The binder covers a patch formed by two helical stretches and their neighboring loops on a dinitrogenase iron-molybdenum cofactor biosynthesis protein from Bacteroidota. Isoleucine, valine and alanine side chains give this surface a nonpolar middle, bordered by polar and charged residues.

Target sequence: MKIAFAIQKQEGWDSIINSRFGRTENFALYDEKSDSFSYKSNEENVDAGHGAGIQASQIVVNFGAEVVITGGSYGPKAFDVLKAAKIKTFSQVGEITLKEAYKNFKANKYSETLESDK

Starting design, a 92-residue minibinder: SEEEEEEEELEEEVLYFLMIILAILQQLKDKYSEEELEELRYRLQYIYAKGGKGKSPEEFKEIIEREVEKNGSKSQKEMLKEIMRELAELMQ

This is the structural model for those sequences.
């Protein structure tokens, strides 16, 4: 399974999850099959006035993610793009380590997000 | 100005529409070759770059349909038909 995380800095398992999806500094992709991380910078969108959520969604879609996890919520347009791509969305996990978020996800402690935050 | 704000909103709406279409297109990877997906992706992005600014999502949809019907391969026409069905379901 390939799982994308909205993260602040690229620090592997020690990466801190970002509450912001569209304006997160980076995305990490964890590939469970290879036990490896890939990263994409999103820094050009950190201060964007418009379209940050849409652009961030495109990064996650192009990354090949099957699941995405963010510390806060998704904007409505970002959520629609991710849903159209059949990516399972998880949110409200807080600004914890990627390791903790992954552990909790695998333990089924998070529910799939079925609605955007307006 | 108000005209500039309306144009920016339309550009964002058309970009959003394009991103939905591209997301749906990616879901056809089990039915079509990577080459076929790339060809349609390039065509859609080209249509957006040449004529997406200042259009409504409906106008942009019409442009896509016209261009693919006129100039698209058989597989591009089939993929677009599937995309538009899925898009209609998502937008209801």
């Amino acid at each position: 399974m390939k799982i994308a995380f909205a993260i602040q800095k690229q620090e592997g398992w020690d990466s801190i999850i970002n509450s912001r999806f569209g304006r997160t500094e980076n995305f990490a992709l964890y590939d469970e099959k290879s036990d490896s991380f890939s990263y994409k910078s999103n820094e050009e969108n950190v201060d964007a006035g418009h379209g940050a959520g849409i652009q961030a969604s495109q990064i996650v879609v192009n990354f090949g993610a099957e699941v995405v996890i963010t510390g806060g919520s998704y904007g409505p347009k970002a959520f629609d793009v991710l849903k159209a791509a059949k990516i399972k969305t998880f949110s409200q996990v807080g600004e914890i380590t990627l390791k903790e978020a992954y552990k909790n996800f695998k333990a089924n402690k998070y529910s799939e997000t079925l609605e955007s935050d307006k | 100005s108000e005209e500039e704000e309306e144009e920016e909103e339309l550009e964002e709406e058309v970009l959003y529409f394009l991103m939905i279409i591209l997301a749906i297109l990616q879901q056809l990877k089990d039915k079509y070759s990577e080459e076929e997906l790339e060809e349609l992706r390039y065509r859609l992005q080209y249509i957006y770059a040449k004529g997406g600014k200042g259009k409504s999502p409906e106008e942009f949809k019409e442009i896509i349909e016209r261009e693919v019907e006129k100039n698209g391969s058989k597989s591009q026409k089939e993929m677009l038909k599937e995309i538009m069905r899925e898009l209609a379901e998502l937008m209801q």

The binder's first helix supplies most of the interface. Its Leu15, Tyr16 and Met19 gather around target Ile54, while its Ile20, Ala23 and Gln27 lie along the target from Asp80 to Lys86. Binder Glu12 forms a salt bridge with target Lys77. From the fourth helix, binder Glu86 pairs with target Lys86, and binder Leu90 rests on target Ala84.

All structures and outcomes here are computed predictions, untested by experiment. Every mutation is in the binder, and each variant is built on and compared with the best design so far.

## Variant 1

Leu22→Met is predicted to be tolerated, with no gain, and is not kept. Leucine at this first-helix position only grazes target Gln58, and methionine finds no lasting partner. Binder Tyr16 also loses its packing against target Ile54, at no apparent cost.

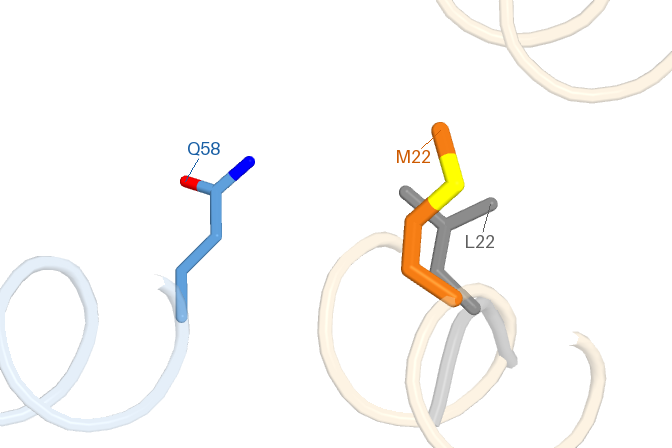
Leu22→Met near target Gln58, with the old side chain in gray, the new one in orange and the target in blue. These views use one predicted model apiece and draw its polar contacts as dashes; the text goes by what most predictions agree on, which may be fewer bonds.

## Variant 2

Leu15→Met makes little difference to the calculation, so leucine stays. The more flexible methionine only brushes target Ile54, where leucine packs against it, but the looser contact seems to matter little.

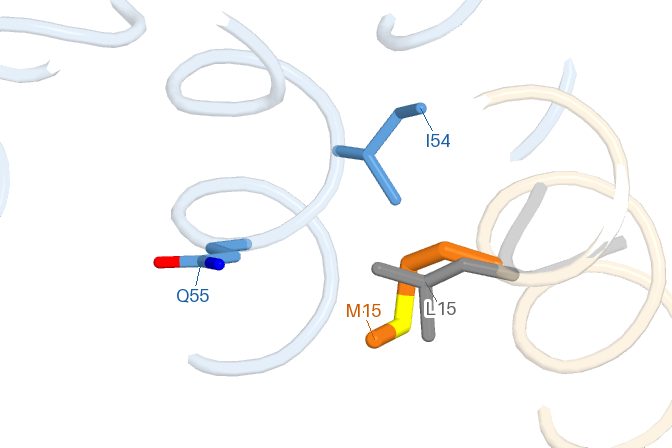
Leu15→Met beside target Ile54 and Gln55.

## Variant 3

Ile20→Leu + Gln27→Lys is expected to hurt. Binder Ile20 sits against target Asp80, Val81 and Ala84, and binder Gln27 hydrogen-bonds to the backbone of target Ala85. The variant cannot be placed reliably on the target, and either the altered branching or the replaced amide could be responsible.

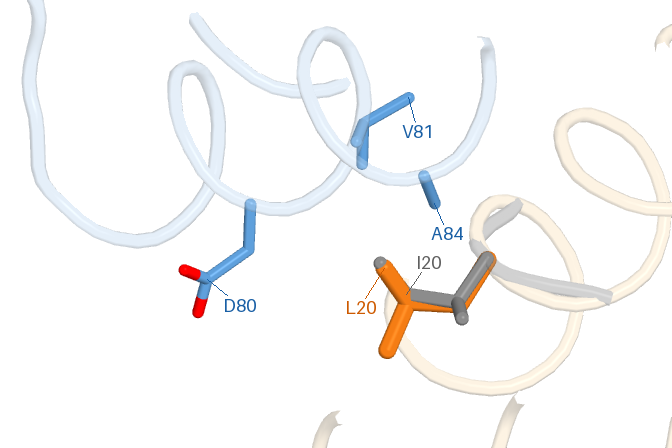
Ile20→Leu with target Asp80, Val81 and Ala84.

## Variant 4

Ile24→Gly gives a poorer predicted binder, with no dependable binding position. The isoleucine makes only glancing contact with target Ala84, so the cost may come from glycine's tendency to loosen a helix, here the one carrying most of the interface.

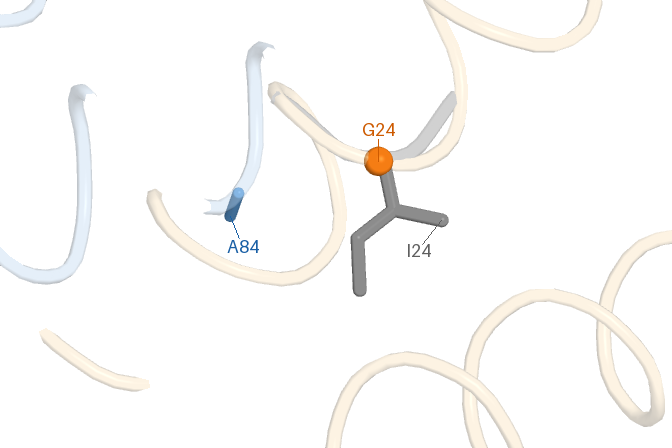
Ile24→Gly next to target Ala84.

## Variant 5

Tyr16→Phe + Ala23→Met is disfavored by the calculation, and the complex becomes uncertain. Phenylalanine lacks the hydroxyl with which tyrosine can hydrogen-bond to target Asp80. Methionine may be too bulky where alanine fits against target Ala84 and Ala85. The two effects cannot be separated here.

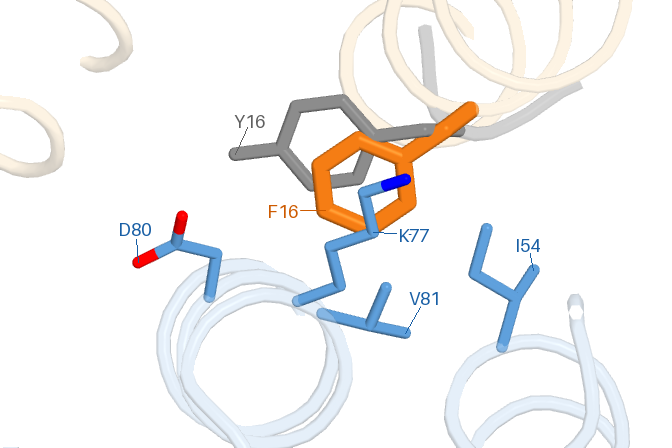
Tyr16→Phe among target Ile54, Lys77, Asp80 and Val81.

## Variant 6

Met19→Ile + Ile24→Trp is predicted to be damaging and leaves the binder's placement in doubt. Methionine spans target Ile54, Gln58 and Val81, which a shorter, branched isoleucine may fail to do. Alternatively, tryptophan may crowd the area around target Ala84.

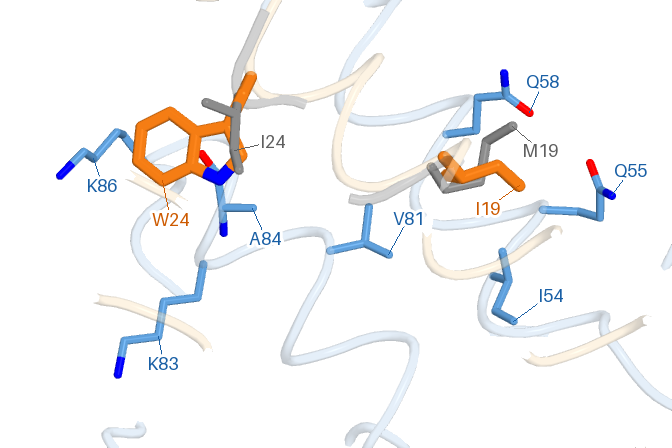
Met19→Ile + Ile24→Trp facing target residues including Ile54, Gln58, Val81 and Ala84.

## Variant 7

Met19→His + Gln27→Arg yields a far better predicted binder and replaces the starting design as the best so far. Histidine gives up contact with target Val81 but still packs against Ile54 and Gln58, adding a hydrogen bond to the latter. Arginine lies against target Ala85 and Lys86, as glutamine does, while the backbone hydrogen bond shifts from target Ala85 to Ala84.

These polar contacts plausibly outweigh the repulsion between arginine and target Lys86, though neither mutation can be credited alone.

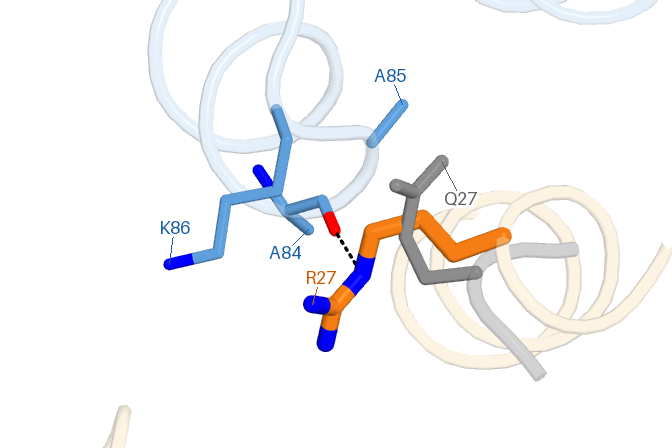
Gln27→Arg with target Ala84, Ala85 and Lys86.

## Variant 8

Glu8→Met + Ala23→Gly is strongly disfavored, and no reliable complex emerges. Binder Glu8, early in the first helix, only skims target His50, whereas binder Ala23 nestles against target Val81, Ala84 and Ala85. Losing that methyl group and softening the helix is a plausible cause, but the methionine may contribute.

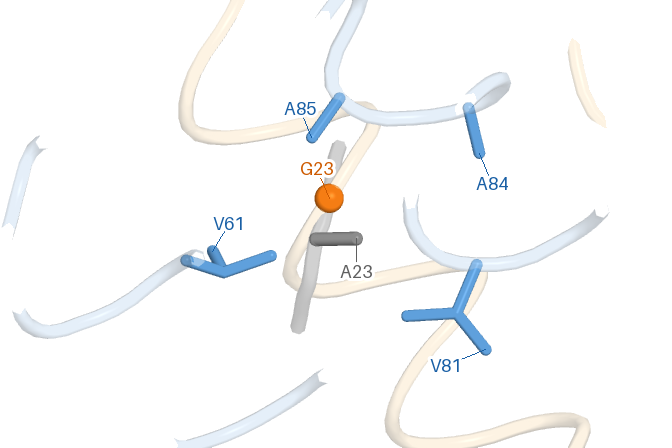
Ala23→Gly opposite target Val61, Val81, Ala84 and Ala85.

## Variant 9

Glu8→Phe is predicted to be neutral and is not carried forward. The ring packs against target His50, which glutamate hardly reaches. An added contact at the edge of an interface does not necessarily improve a design.

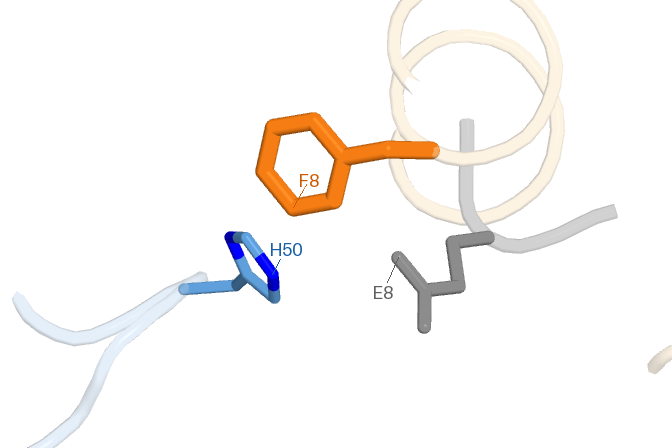
Glu8→Phe beside target His50.

## Variant 10

Ile20→Leu + Leu22→Glu is expected to hurt badly, leaving no trustworthy arrangement of the two chains. In the best design so far, binder Leu22 packs against target Gln58, and a charged replacement may suit that contact poorly. Leucine at position 20 may also fit less well over target Val81 and Ala84, but again it is not tested alone.

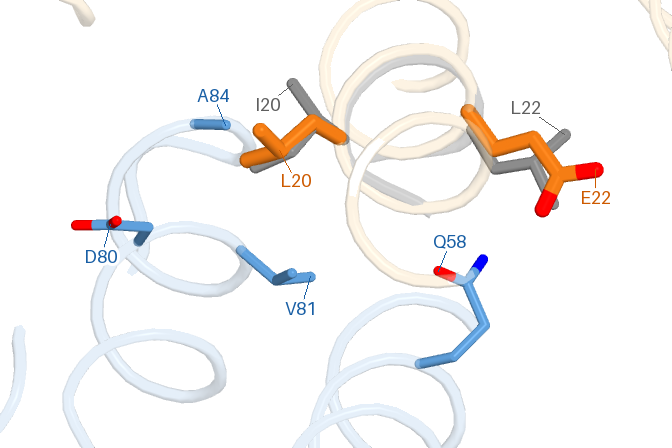
Ile20→Leu + Leu22→Glu with target Gln58, Asp80, Val81 and Ala84.

## Variant 11

Arg27→Lys makes a much poorer predicted binder, whose position on the target is unresolved. Both side chains are positive, so charge alone cannot explain arginine's value. Its broad guanidinium group may bond to the backbone of target Ala84 in a way lysine cannot match, while lysine would still face repulsion from target Lys86.

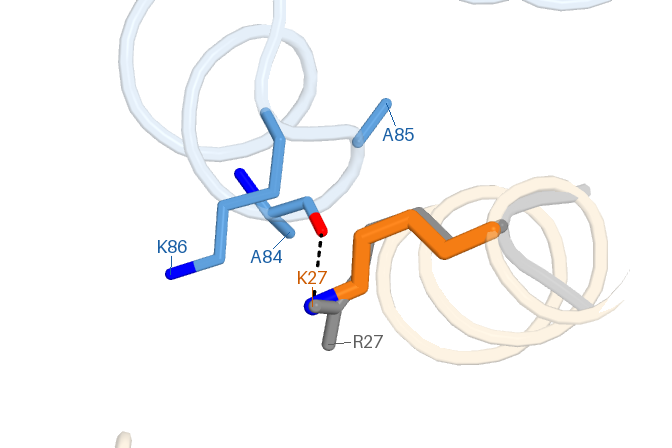
Arg27→Lys near target Ala84, Ala85 and Lys86.

## Variant 12

Glu8→Met + Leu22→Arg is predicted to be very damaging. Methionine, like glutamate, scarcely meets target His50, and arginine reduces leucine's packing against target Gln58 to a light touch. These modest contact changes do not explain so large a loss.

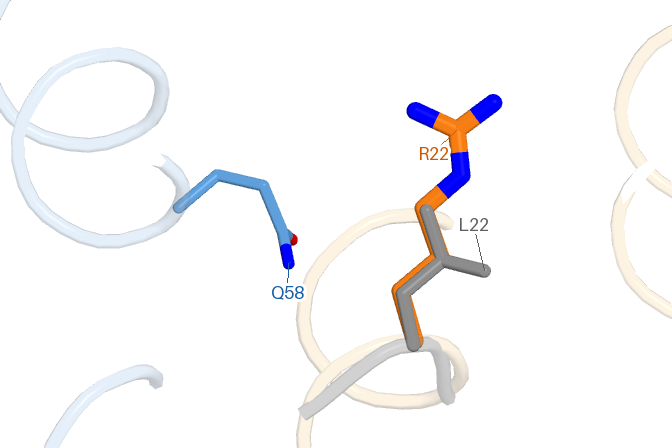
Leu22→Arg next to target Gln58.

## Variant 13

Leu15→Phe is favored by the calculation and joins the best design so far. In the design it is built on, leucine only grazes target Ile54 and Gln55. Phenylalanine packs against both, suggesting that its broad, rigid ring fills a space that leucine leaves open.

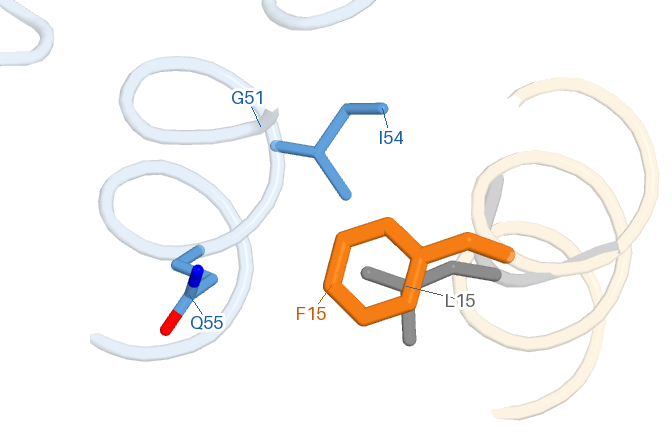
Leu15→Phe with target Gly51, Ile54 and Gln55.

## Variant 14

Tyr16→Leu is expected to help and is kept. Leucine retains the packing against target Ile54 and Lys77 but loses contact with Asp80, including the hydrogen bond. Meanwhile, binder Glu12 gains a hydrogen bond to the backbone of target Gly51 and packs against target Lys77. The smaller side chain may let this end of the helix settle more closely.

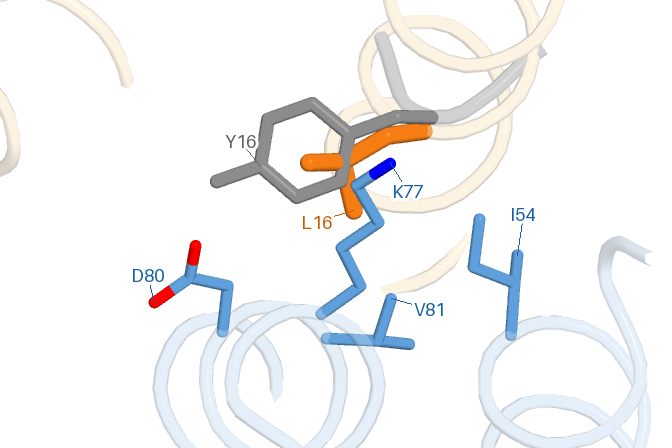
Tyr16→Leu among target Ile54, Lys77, Asp80 and Val81.

## Variant 15

Leu90→Phe is predicted to be advantageous and is carried forward. From the fourth helix, leucine reaches only target Ala84, while the ring also covers Asp80 and Lys83, probably along their nonpolar portions. This wider coverage appears to outweigh the loss of packing between binder Ile20 and target Val81.

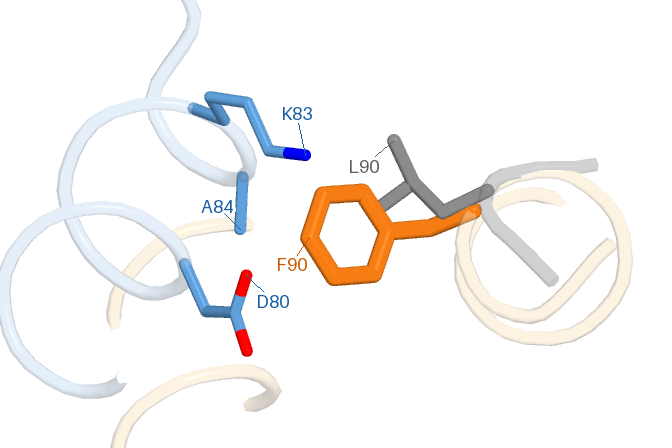
Leu90→Phe against target Asp80, Lys83 and Ala84.

## Variant 16

Leu80→Gly leaves the prediction about where it was and is not adopted. Neither residue at this fourth-helix position has a steady contact with the target, although glycine could still affect the binder's own stability.

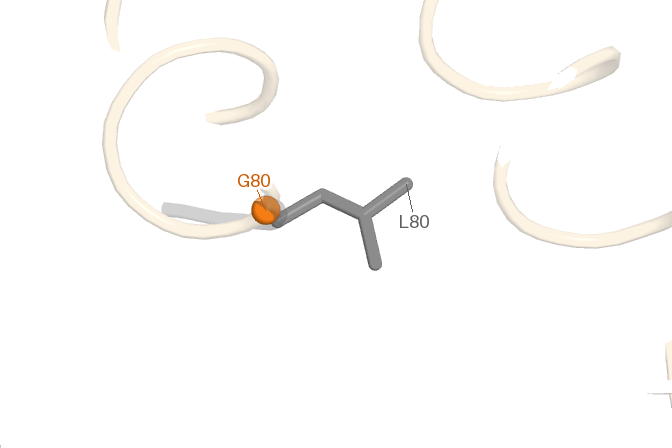
Leu80→Gly, with no target residue close enough to draw.

## Variant 17

Ile20→Glu is heavily disfavored by the calculation, which finds no convincing way to seat the binder. Isoleucine rests on target Ala84. Glutamate would probably bury a charge against this nonpolar spot, close to the negative target Asp80.

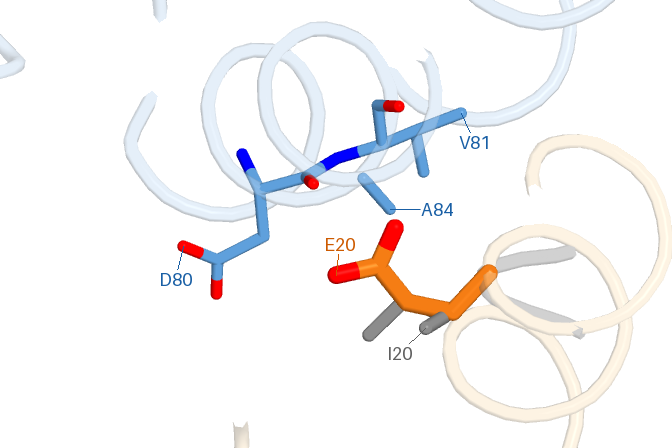
Ile20→Glu laid onto the earlier design's pose, with target Asp80, Val81 and Ala84.

## Variant 18

Leu40→Phe is expected neither to help nor to hurt, and leucine is retained. This position lies in the binder's second helix, where neither side chain consistently reaches the target.

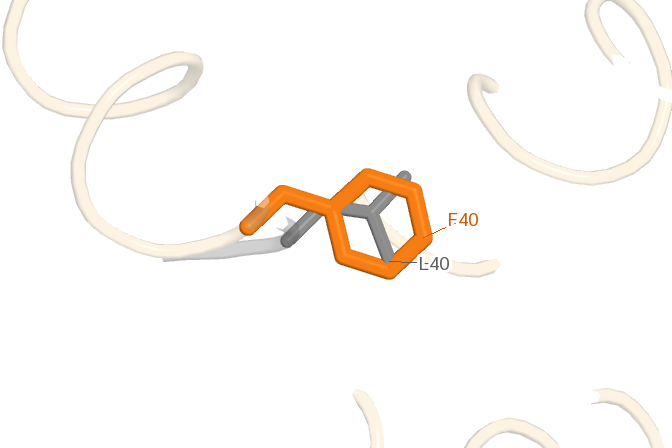
Leu40→Phe, with no target residue near enough to show.

## Variant 19

Arg27→Glu produces a poorer predicted binder. Glutamate still touches target Ala85 but loses the backbone hydrogen bond to Ala84 and the packing against Lys86. Binder Ile20 also comes away from target Ala84. A regained salt bridge between binder Glu86 and target Lys86 apparently does not compensate.

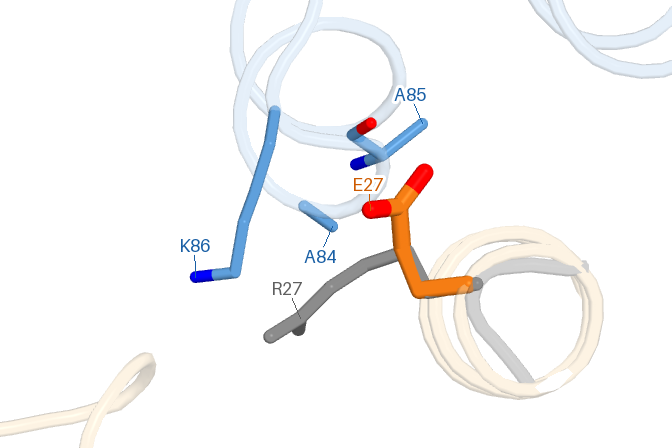
Arg27→Glu beside target Ala84, Ala85 and Lys86.

## What the target wants

The best design overall is variant 15, a far better predicted binder than the start, with a confidently modelled interface. It carries Leu15→Phe + Tyr16→Leu + Met19→His + Gln27→Arg + Leu90→Phe.

Final sequence: SEEEEEEEELEEEVFLFLHIILAILQRLKDKYSEEELEELRYRLQYIYAKGGKGKSPEEFKEIIEREVEKNGSKSQKEMLKEIMRELAEFMQ

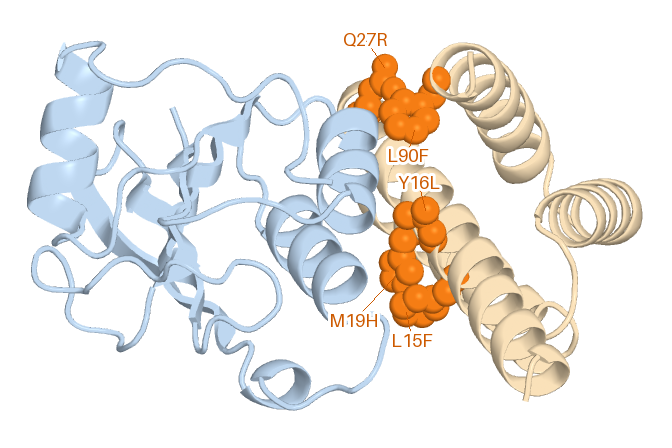
The final complex, with the target in pale blue, the binder in pale orange and side chains that differ from the start as orange spheres.

The predictions favor a first helix that combines close nonpolar packing with well-placed hydrogen bonds. Around target Ile54, they prefer an aromatic ring at binder position 15 and leucine over tyrosine at 16. Over target Ala84, they support keeping the binder's nonpolar Ile20 and Ile24 and small Ala23, with Phe90 adding cover from the fourth helix.

Among polar contacts, binder Glu12 engages target Gly51 and Lys77, and binder His19 bonds to target Gln58, though neither is tested alone. At binder position 27, arginine is favored over both lysine and glutamate, probably because it bonds to the target backbone.

The predictions argue against a negative charge at binder position 20 and glycine at 24. Leucine at 20, charged residues at 22, and glycine or methionine at 23 also look risky, although that evidence comes only from paired mutations.